Client: The target is UPF0337 protein Atu4724: MDWNRVEGNWKQMKGKVKEQWGKLTDDDLDVINGKREQLEGKIQERYGYEKDRTKKDIDDWYGRQGW

The starting antibody Fv is: VH: QVQLVESGGGVVRPGRSLRLSCAASGFTFSSYEMNWVRQAPGKGLEWVAYITKRRGVAYYRDSVKGRFTISRDDSKNTLYLQMNSLRTEDTAVYYCAREYTFTTISGFDYTIMDVWGLGTTVTVSS VL: DIVMTQSPLSLSVTPGEPASISCRSSQSLLLSPGENFLDWYLQKPGHSPQLLIYLASNRFSGVPDRFSGSGSGTEYTLKISRVEAEDVGVYYCMQVLQISYTFGQGTKLEIK

Backbone model:
């Protein structure tokens, strides 16, 4: 996984993130600003998921994007 | 009719401050991201800053970061640029521009600056 | 920042003749697999910039079909099939992939 691709292209990709995690608000996406740790924190906050599940869900989502 | 009108430009000495305004009309201002783009005399275009819709998260070019503040007041349909610690290299015509965002065939968000103001002139000279 | 380099910087064209402007980016603007994040703008004398082309090749509303854009990755071209007097001005390519957005230096088009 190369999260730098997401971080560097956040403006173009945040819509895909919101599609996957619909509880994230537009404000959440702006605060996240492509930082993986911020995305993990917001998903945990909005969904109540544990850390390991959150990391796995992000890894699985990234793998499905074909980047 | 969609319109953007900049104001607040002037002649100031280095180290001083100016506040630019961009009055928007003819569209739902709070639904659009907004930019400032500048052009020094006889030079090309240079992006300065943009601000996200509603919440106002701001992004800047490095040369103005810490000196300029982009902000918006959605109740007044107005975009602002507070310019502090002005330098001679900040001398330019300043344009505000509206971003229109759409989804590409590949599912990415794409933005264009589809509406521009007429510009306001800032001159920083000793 | 992604550096955008235009060539030529100045162009003098006989009316009715074609014109071609090149734009090179210091890194790929193709968000693969996907689209090229490149726009073209025209600034006519005494006016603010206006959008001509987005997504490297799509004409914006109201832009005459004598304008066309092409290219991918790091190299892009704007072509005008038959230059008219109203086409005079400065043409800028702009990358819209990464903040900070960056423009090329501009290409001034004049009529002979």
């Amino acid at each position: 996984m190369d999260w730098n691709r997401v971080e560097g292209n956040w403006k173009q990709m945040k819509g895909k993130v919101k599609e996957q995690w619909g509880k994230l608000t537009d404000d959440d996406l702006d605060v996240i600003n492509g930082k993986r740790e911020q995305l993990e924190g917001k998903i945990q906050e909005r969904y109540g998921y544990e850390k390991d599940r959150t990391k796995k869900d992000i890894d699985d989502w990234y793998g499905r994007q074909g980047w | 009719q969609v319109q953007l009108v900049e104001s607040g430009g002037g002649v100031v000495r280095p180290g001083r401050s100016l506040r630019l305004s961009c009055a928007a009309s003819g569209f739902t201002f709070s639904s659009y991201e907004m930019n400032w783009v500048r052009q020094a005399p006889g030079k090309g275009l240079e992006w300065v800053a943009y601000i996200t819709k509603r919440r106002g998260v701001a992004y800047y070019r490095d040369s103005v970061k810490g000196r300029f503040t982009i902000s918006r007041d959605d109740s007044k349909n107005t975009l602002y640029l507070q310019m502090n610690s002005l330098r001679t290299e900040d001398t330019a015509v300043y344009y505000c521009a509206r971003e229109y965002t759409f989804t590409t065939i590949s599912g990415f968000d794409y933005t264009i600056m589809d509406v521009w103001g007429l510009g306001t002139t800032v001159t920083v000279s000793s | 920042d992604i550096v955008m380099t235009q060539s030529p910087l100045s162009l003098s064209v006989t009316p009715g003749e074609p014109a071609s402007i090149s734009c090179r980016s210091s890194q790929s603007l193709l968000l693969s697999p996907g689209e090229n994040f490149l726009d073209w703008y025209l600034q006519k004398p005494g006016h603010s910039p206006q959008l001509l082309i987005y997504l490297a090749s799509n004409r914006f509303s109201g832009v005459p079909d004598r304008f066309s854009g092409s290219g991918s990755g790091t190299e892009y071209t704007l072509k005008i099939s038959r230059v008219e007097a109203e086409d005079v001005g400065v043409y800028y390519c702009m990358q819209v992939l990464q903040i900070s957005y960056t423009f090329g230096q501009g290409t001034k088009l004049e009529i002979k």

Consultant: All structures and binding effects here come from computed predictions, not laboratory measurements.

Client: Numbering sequentially along the heavy chain (HC), light chain (LC) and target, the first mutant is LC Leu31 to Asp. In CDR-L1, the leucine rests against target Asn9 and Gln12. What happens?

Consultant: It is predicted to bind far worse, so the starting design remains the baseline. The model finds no reliable placement for this mutant, leaving no new contacts to inspect. Possibly a short, charged side chain is a poor replacement for the leucine's nonpolar surface.

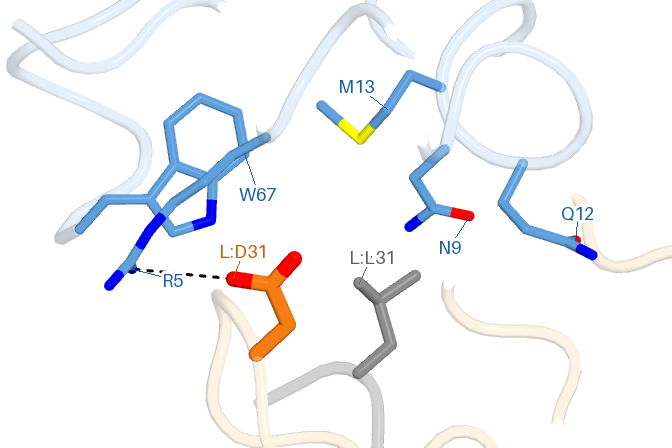
LC Leu31 to Asp, with the old side chain gray, the new one orange, and target Arg5, Asn9, Gln12, Met13 and Trp67 blue. Here and below, any dashes link polar atoms that lie close in one sampled model; the text counts only contacts that most of the models share.

Client: What about HC Phe108 to Tyr? This CDR-H3 ring lies against target Gln12, Met13, Lys16 and Trp67.

Consultant: This mutant is predicted to bind better and becomes the baseline. Tyrosine keeps the packing against target Gln12, Met13 and Lys16, and now hydrogen bonds to Trp67. The likely benefit is that its hydroxyl finds a partner while the ring continues to fill the site.

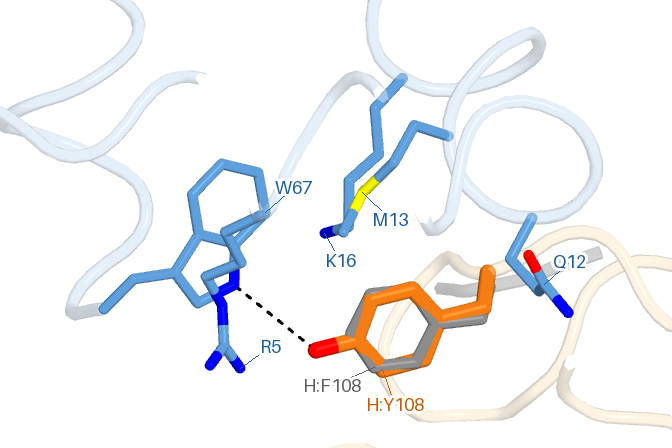
HC Phe108 to Tyr, with target Arg5, Gln12, Met13, Lys16 and Trp67.

Client: And LC Tyr101 to Phe, in CDR-L3? The tyrosine hydrogen bonds to target Lys11 in the starting design, but only grazes it in the current baseline.

Consultant: The prediction is better binding, and the substitution is carried forward. Phenylalanine settles against target Lys11. Lysine has a long hydrocarbon stem that suits a nonpolar ring, and removing a hydroxyl that no longer bonds to the target may make the ring easier to bury.

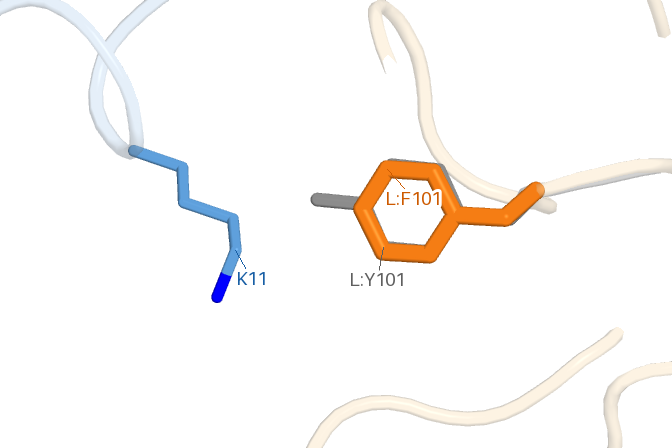
LC Tyr101 to Phe beside target Lys11.

Client: Suppose HC Asp109 to Tyr comes with LC Val96 to Asn. Both old residues hydrogen bond to target Gln12 through their backbones. The aspartate also leans on that glutamine and bonds to the backbone of target Gly15.

Consultant: Together they are predicted to bind better, so both join the baseline. The backbone bonds to target Gln12 persist. HC Tyr109 covers target Gln12, Lys14 and Gly15 and hydrogen bonds to Asp26. Elsewhere, HC Lys53 meets target Asp26, and HC Gly107 gains a backbone bond with target Lys16. Against that, HC Glu33 loses its salt bridge to target Lys11 and sits near the like charge of target Asp30.

The tyrosine's broader reach is a plausible reason for the gain, but neither substitution appears alone, so the credit cannot be assigned.

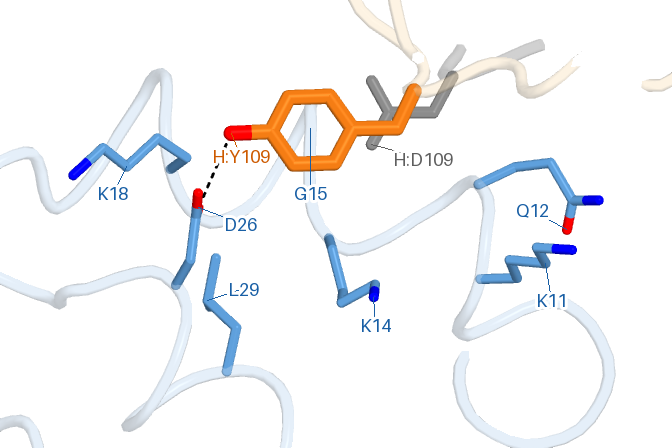
HC Asp109 to Tyr among target residues including Gln12, Lys14, Gly15 and Asp26.

Client: How does HC Gly107 to Trp fare? The glycine's contact is that backbone-to-backbone bond with target Lys16.

Consultant: It is expected to bind worse, and glycine stays. Tryptophan preserves the backbone bond and reaches target Glu19, but neighboring HC Tyr108 loses its hydrogen bond to target Trp67. The added bulk may shift the loop enough to cost more than the new contact provides.

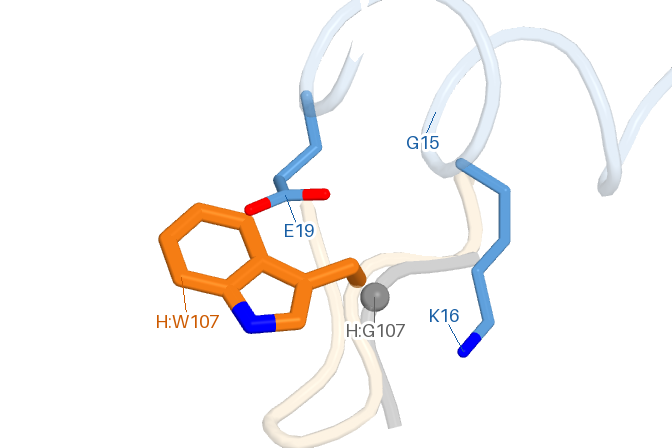
HC Gly107 to Trp, with target Gly15, Lys16 and Glu19.

Client: Take HC Tyr50 to Phe together with HC Glu99 to His. The CDR-H2 tyrosine presses against target Lys11, and the CDR-H3 glutamate forms a salt bridge with it.

Consultant: Predicted binding is far worse, so neither is kept. Phenylalanine still lies against target Lys11, whereas histidine hardly reaches it and the salt bridge is gone. HC Glu33 is no longer close to target Asp30, which evidently does not compensate. Depriving the lysine of its negative partner is the likeliest cause, although the missing tyrosine hydroxyl could contribute.

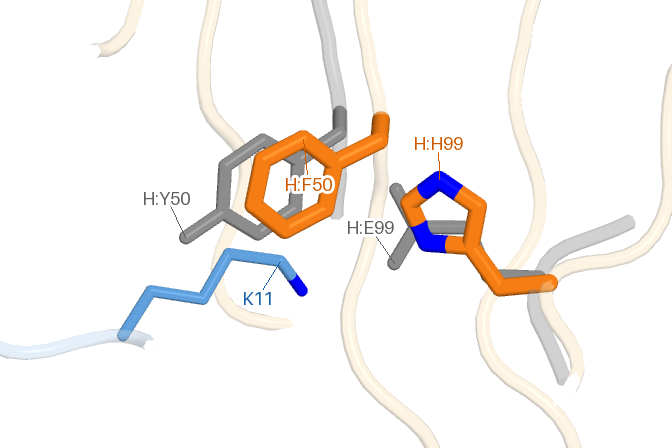
HC Tyr50 to Phe and HC Glu99 to His around target Lys11.

Client: In CDR-H2, HC Thr52 both touches and hydrogen bonds to target Asp30. What does HC Thr52 to Leu do?

Consultant: The model has it binding worse, leaving the baseline as it is. Leucine touches target Asp30 but has no hydroxyl to offer it. HC Glu33 also loses its salt bridge to target Lys14, while ceasing to crowd Asp30, and HC Lys53 stops packing against target Asp26. A small hydrogen bond donor seems to suit this acidic patch better than a larger hydrocarbon.

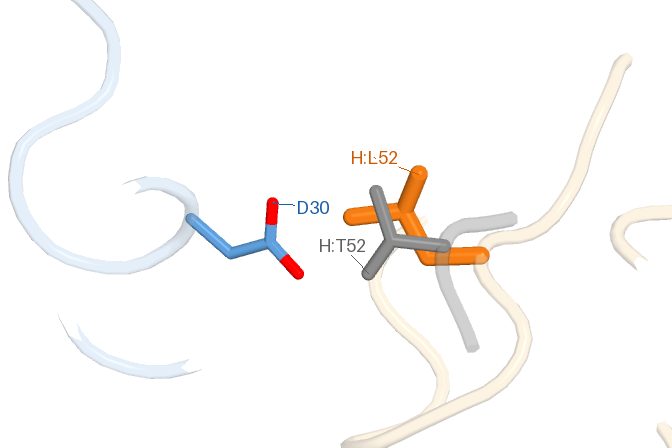
HC Thr52 to Leu next to target Asp30.

Client: What about LC Phe37 to Leu, where a CDR-L1 ring sits against target Gln12?

Consultant: Binding is predicted to be about the same, and the baseline keeps phenylalanine. Leucine makes the same contact with target Gln12, though the backbone bond from LC Ser32 to target Arg5 drops out. This position may need nonpolar surface more than it needs a ring.

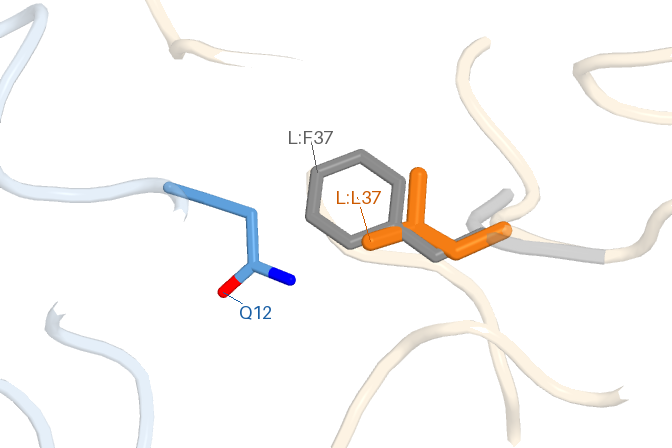
LC Phe37 to Leu beside target Gln12.

Client: How does LC Leu31 to Asp behave on the present baseline? Here the leucine only brushes target Arg5, Asn9, Gln12 and Met13.

Consultant: It is again predicted to bind far worse, and leucine stays. Aspartate does form a salt bridge with target Arg5, and LC Asn96 gains a hydrogen bond to target Gln12. However, the backbone bonds from LC Ser32 to target Arg5 and from LC Leu97 to target Gln12 disappear, as does the packing of HC Lys53 against target Asp26. The charge probably disturbs the surrounding fit, which an attractive ion pair need not repay.

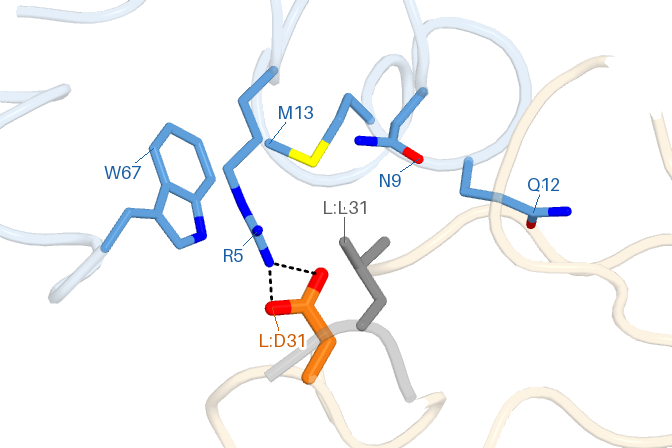
LC Leu31 to Asp, with target Arg5, Asn9, Gln12, Met13 and Trp67.

Client: And HC Tyr50 to Lys, replacing a ring that flanks target Lys11?

Consultant: Far worse binding is predicted, so the tyrosine is retained. No dependable structure of the complex emerges. One inference is that the substitution both removes a packing surface and puts a positive charge beside the target's own lysine.

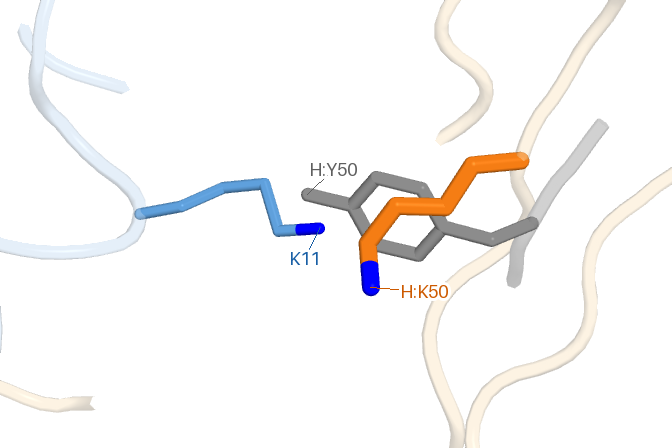
HC Tyr50 to Lys, shown with target Lys11.

Client: HC Val57, in CDR-H2, contacts target Asp30. What comes of HC Val57 to Tyr?

Consultant: Computed binding is essentially unchanged, and valine stays. Tyrosine spans target Asp30 and Val31, while HC Tyr109 loses its hydrogen bond to target Asp26. There appears to be room for a ring, but the gain and loss may cancel.

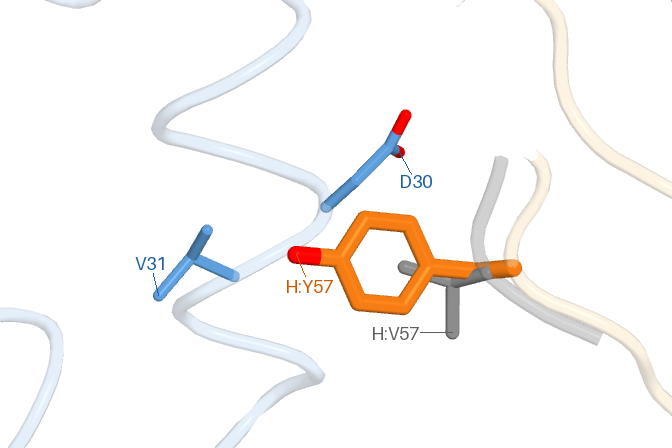
HC Val57 to Tyr, with target Asp30 and Val31.

Client: Consider HC Tyr108 to Gly. The tyrosine nestles against target Gln12, Met13 and Lys16 and bonds to Trp67.

Consultant: That mutant is predicted to bind far worse and is set aside. The model cannot place it with confidence. Glycine removes the whole side chain and adds flexibility, so CDR-H3 probably loses an anchor.

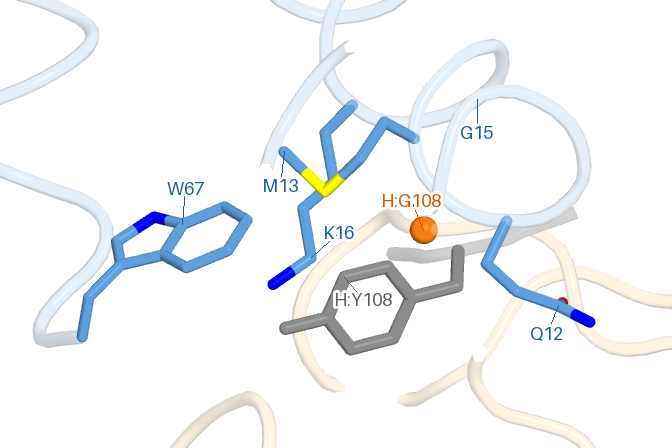
HC Tyr108 to Gly, with target Gln12, Met13, Gly15, Lys16 and Trp67.

Client: What about HC Tyr108 to His, starting from those same contacts?

Consultant: Here too the expected binding is far worse, so tyrosine remains. The bound arrangement is again uncertain. Histidine has a ring and can hydrogen bond, but it is smaller and more polar. Taken with phenylalanine and glycine, this suggests that a large, mostly nonpolar ring is the main requirement and the hydroxyl a bonus.

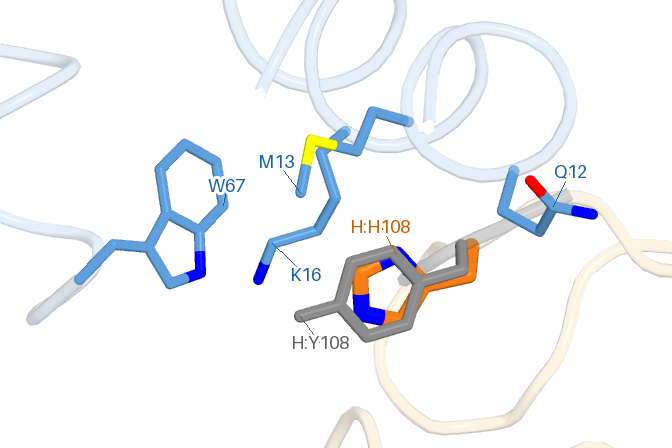
HC Tyr108 to His, with target Gln12, Met13, Lys16 and Trp67.

Client: In CDR-L1, LC Pro33 skims target Gln65, Gly66 and Trp67. How does LC Pro33 to Val turn out?

Consultant: It binds worse in the prediction and is not adopted. Valine has no consistent contact with the target, and adjacent LC Ser32 loses its backbone bond to target Arg5. Proline restricts the backbone, so its value may lie in shaping the loop.

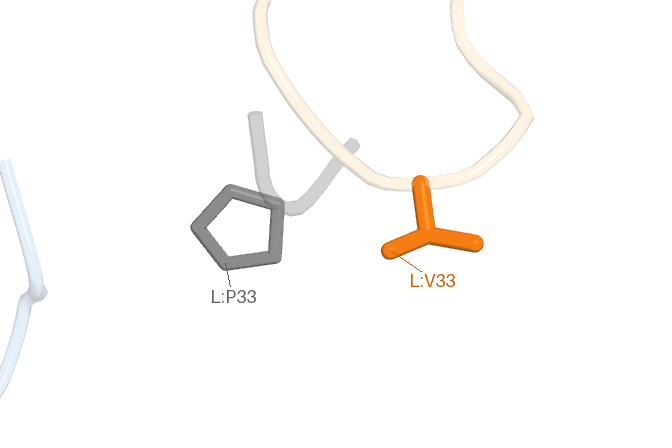
LC Pro33 to Val, with the old binder overlaid on the new pose and no target residue near enough to draw.

Client: And LC Ser32 to Ala, at the residue making that backbone bond to target Arg5?

Consultant: Alanine is predicted to bind worse, so serine stays. The new residue makes no lasting contact with the target. Although alanine has the same backbone atoms, the serine side chain may help hold them where the bond can form.

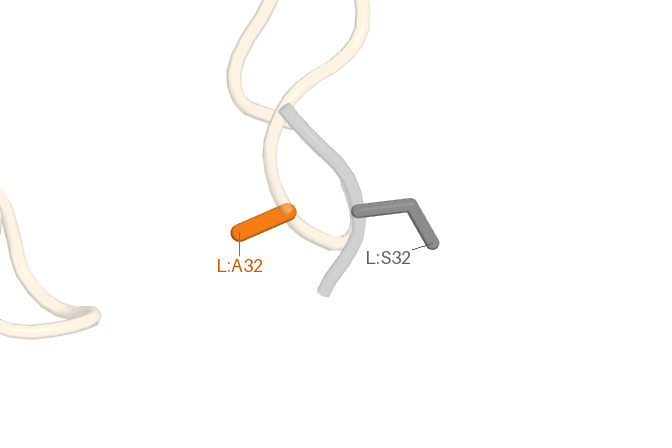
LC Ser32 to Ala, with the old binder superimposed on the new pose and no target residue within drawing range.

Client: What if LC Ser32 to Gly is paired with LC Phe101 to Leu? The serine's backbone bonds to target Arg5, and the phenylalanine lies along target Lys11.

Consultant: The pair is modelled as binding far worse, and the baseline holds. Glycine only grazes target Trp67, and leucine makes no stable target contact. LC Leu31 now meets target Asn9 and LC Ile99 meets target Lys11, but HC Tyr108 loses its bond to target Trp67. A looser CDR-L1 and the missing ring could both matter, and this mutant cannot separate them.

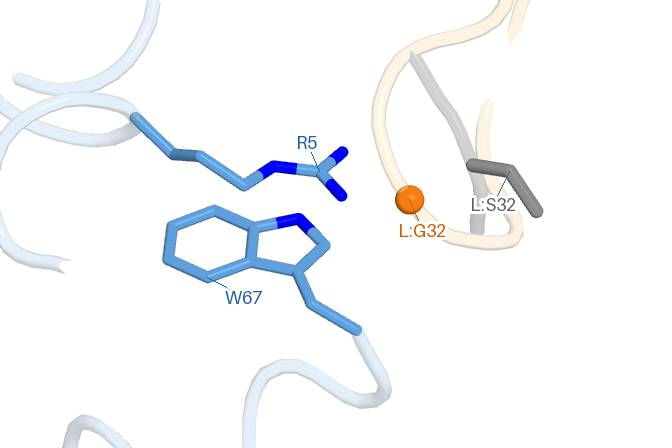
LC Ser32 to Gly, with target Arg5 and Trp67.

Client: What does HC Ser106 to Ala do? This CDR-H3 serine bonds through its backbone to target Lys16.

Consultant: Worse binding is predicted, and serine is kept. The backbone bond survives, HC Tyr108 gains packing against target Trp67, and LC Leu97 gains it against target Asn9, while LC Ser32 loses its bond to target Arg5. These contacts do not clearly explain the result.

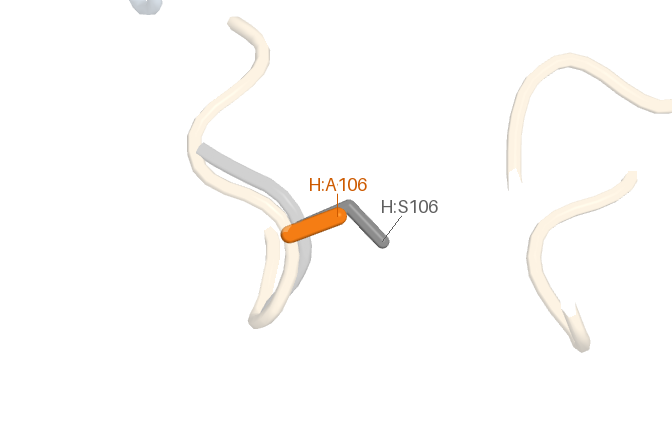
HC Ser106 to Ala, with no target residue close enough to show.

Client: Which design is best overall?

Consultant: The one carrying HC Phe108 to Tyr, HC Asp109 to Tyr, LC Val96 to Asn and LC Tyr101 to Phe. It is predicted to bind far better than the start, with a confidently modelled interface.

Its sequence is: VH: QVQLVESGGGVVRPGRSLRLSCAASGFTFSSYEMNWVRQAPGKGLEWVAYITKRRGVAYYRDSVKGRFTISRDDSKNTLYLQMNSLRTEDTAVYYCAREYTFTTISGYYYTIMDVWGLGTTVTVSS VL: DIVMTQSPLSLSVTPGEPASISCRSSQSLLLSPGENFLDWYLQKPGHSPQLLIYLASNRFSGVPDRFSGSGSGTEYTLKISRVEAEDVGVYYCMQNLQISFTFGQGTKLEIK

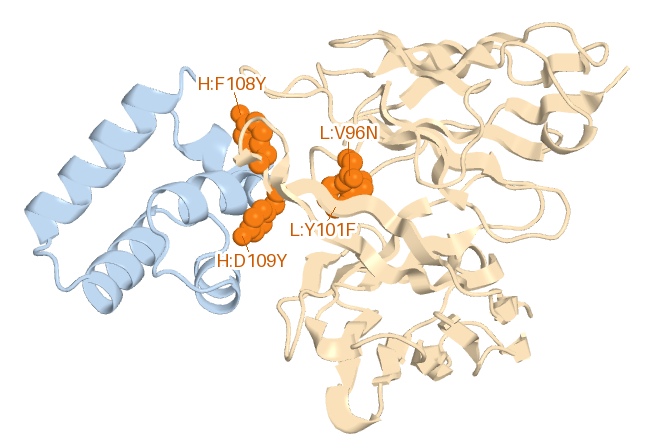
The whole final complex, with the target pale blue, the binder pale orange and side chains that differ from the start as orange spheres.

Client: So what does this target want from a binder?

Consultant: The predictions favor large aromatic side chains in CDR-H3 against the target helix from Gln12 to Lys16. Tyrosine is the best of those tried at HC 108, where it also bonds to target Trp67. HC Tyr109 extends the coverage to target Asp26, though its support comes only in combination with LC Asn96.

Around target Lys11, they favor rings at HC 50 and LC 101, preferably phenylalanine at the latter, with a negative partner at HC Glu99. The target's acidic patch takes polar and positive partners: HC Thr52 bonds to Asp30, while HC Lys53 and HC Arg54 form salt bridges with Asp26 and Asp27. Backbone bonds to target Arg5, Gln12 and Lys16 suggest that loop shape matters too, and the predictions favor keeping LC Ser32, LC Pro33, HC Ser106 and HC Gly107.

They argue against aspartate at LC 31, lysine at HC 50, a smaller residue at HC 108, and added bulk at HC 52 or HC 107. Leucine at LC 37 and tyrosine at HC 57 are tolerated without predicted gain, so any new contact is best weighed against what is lost elsewhere.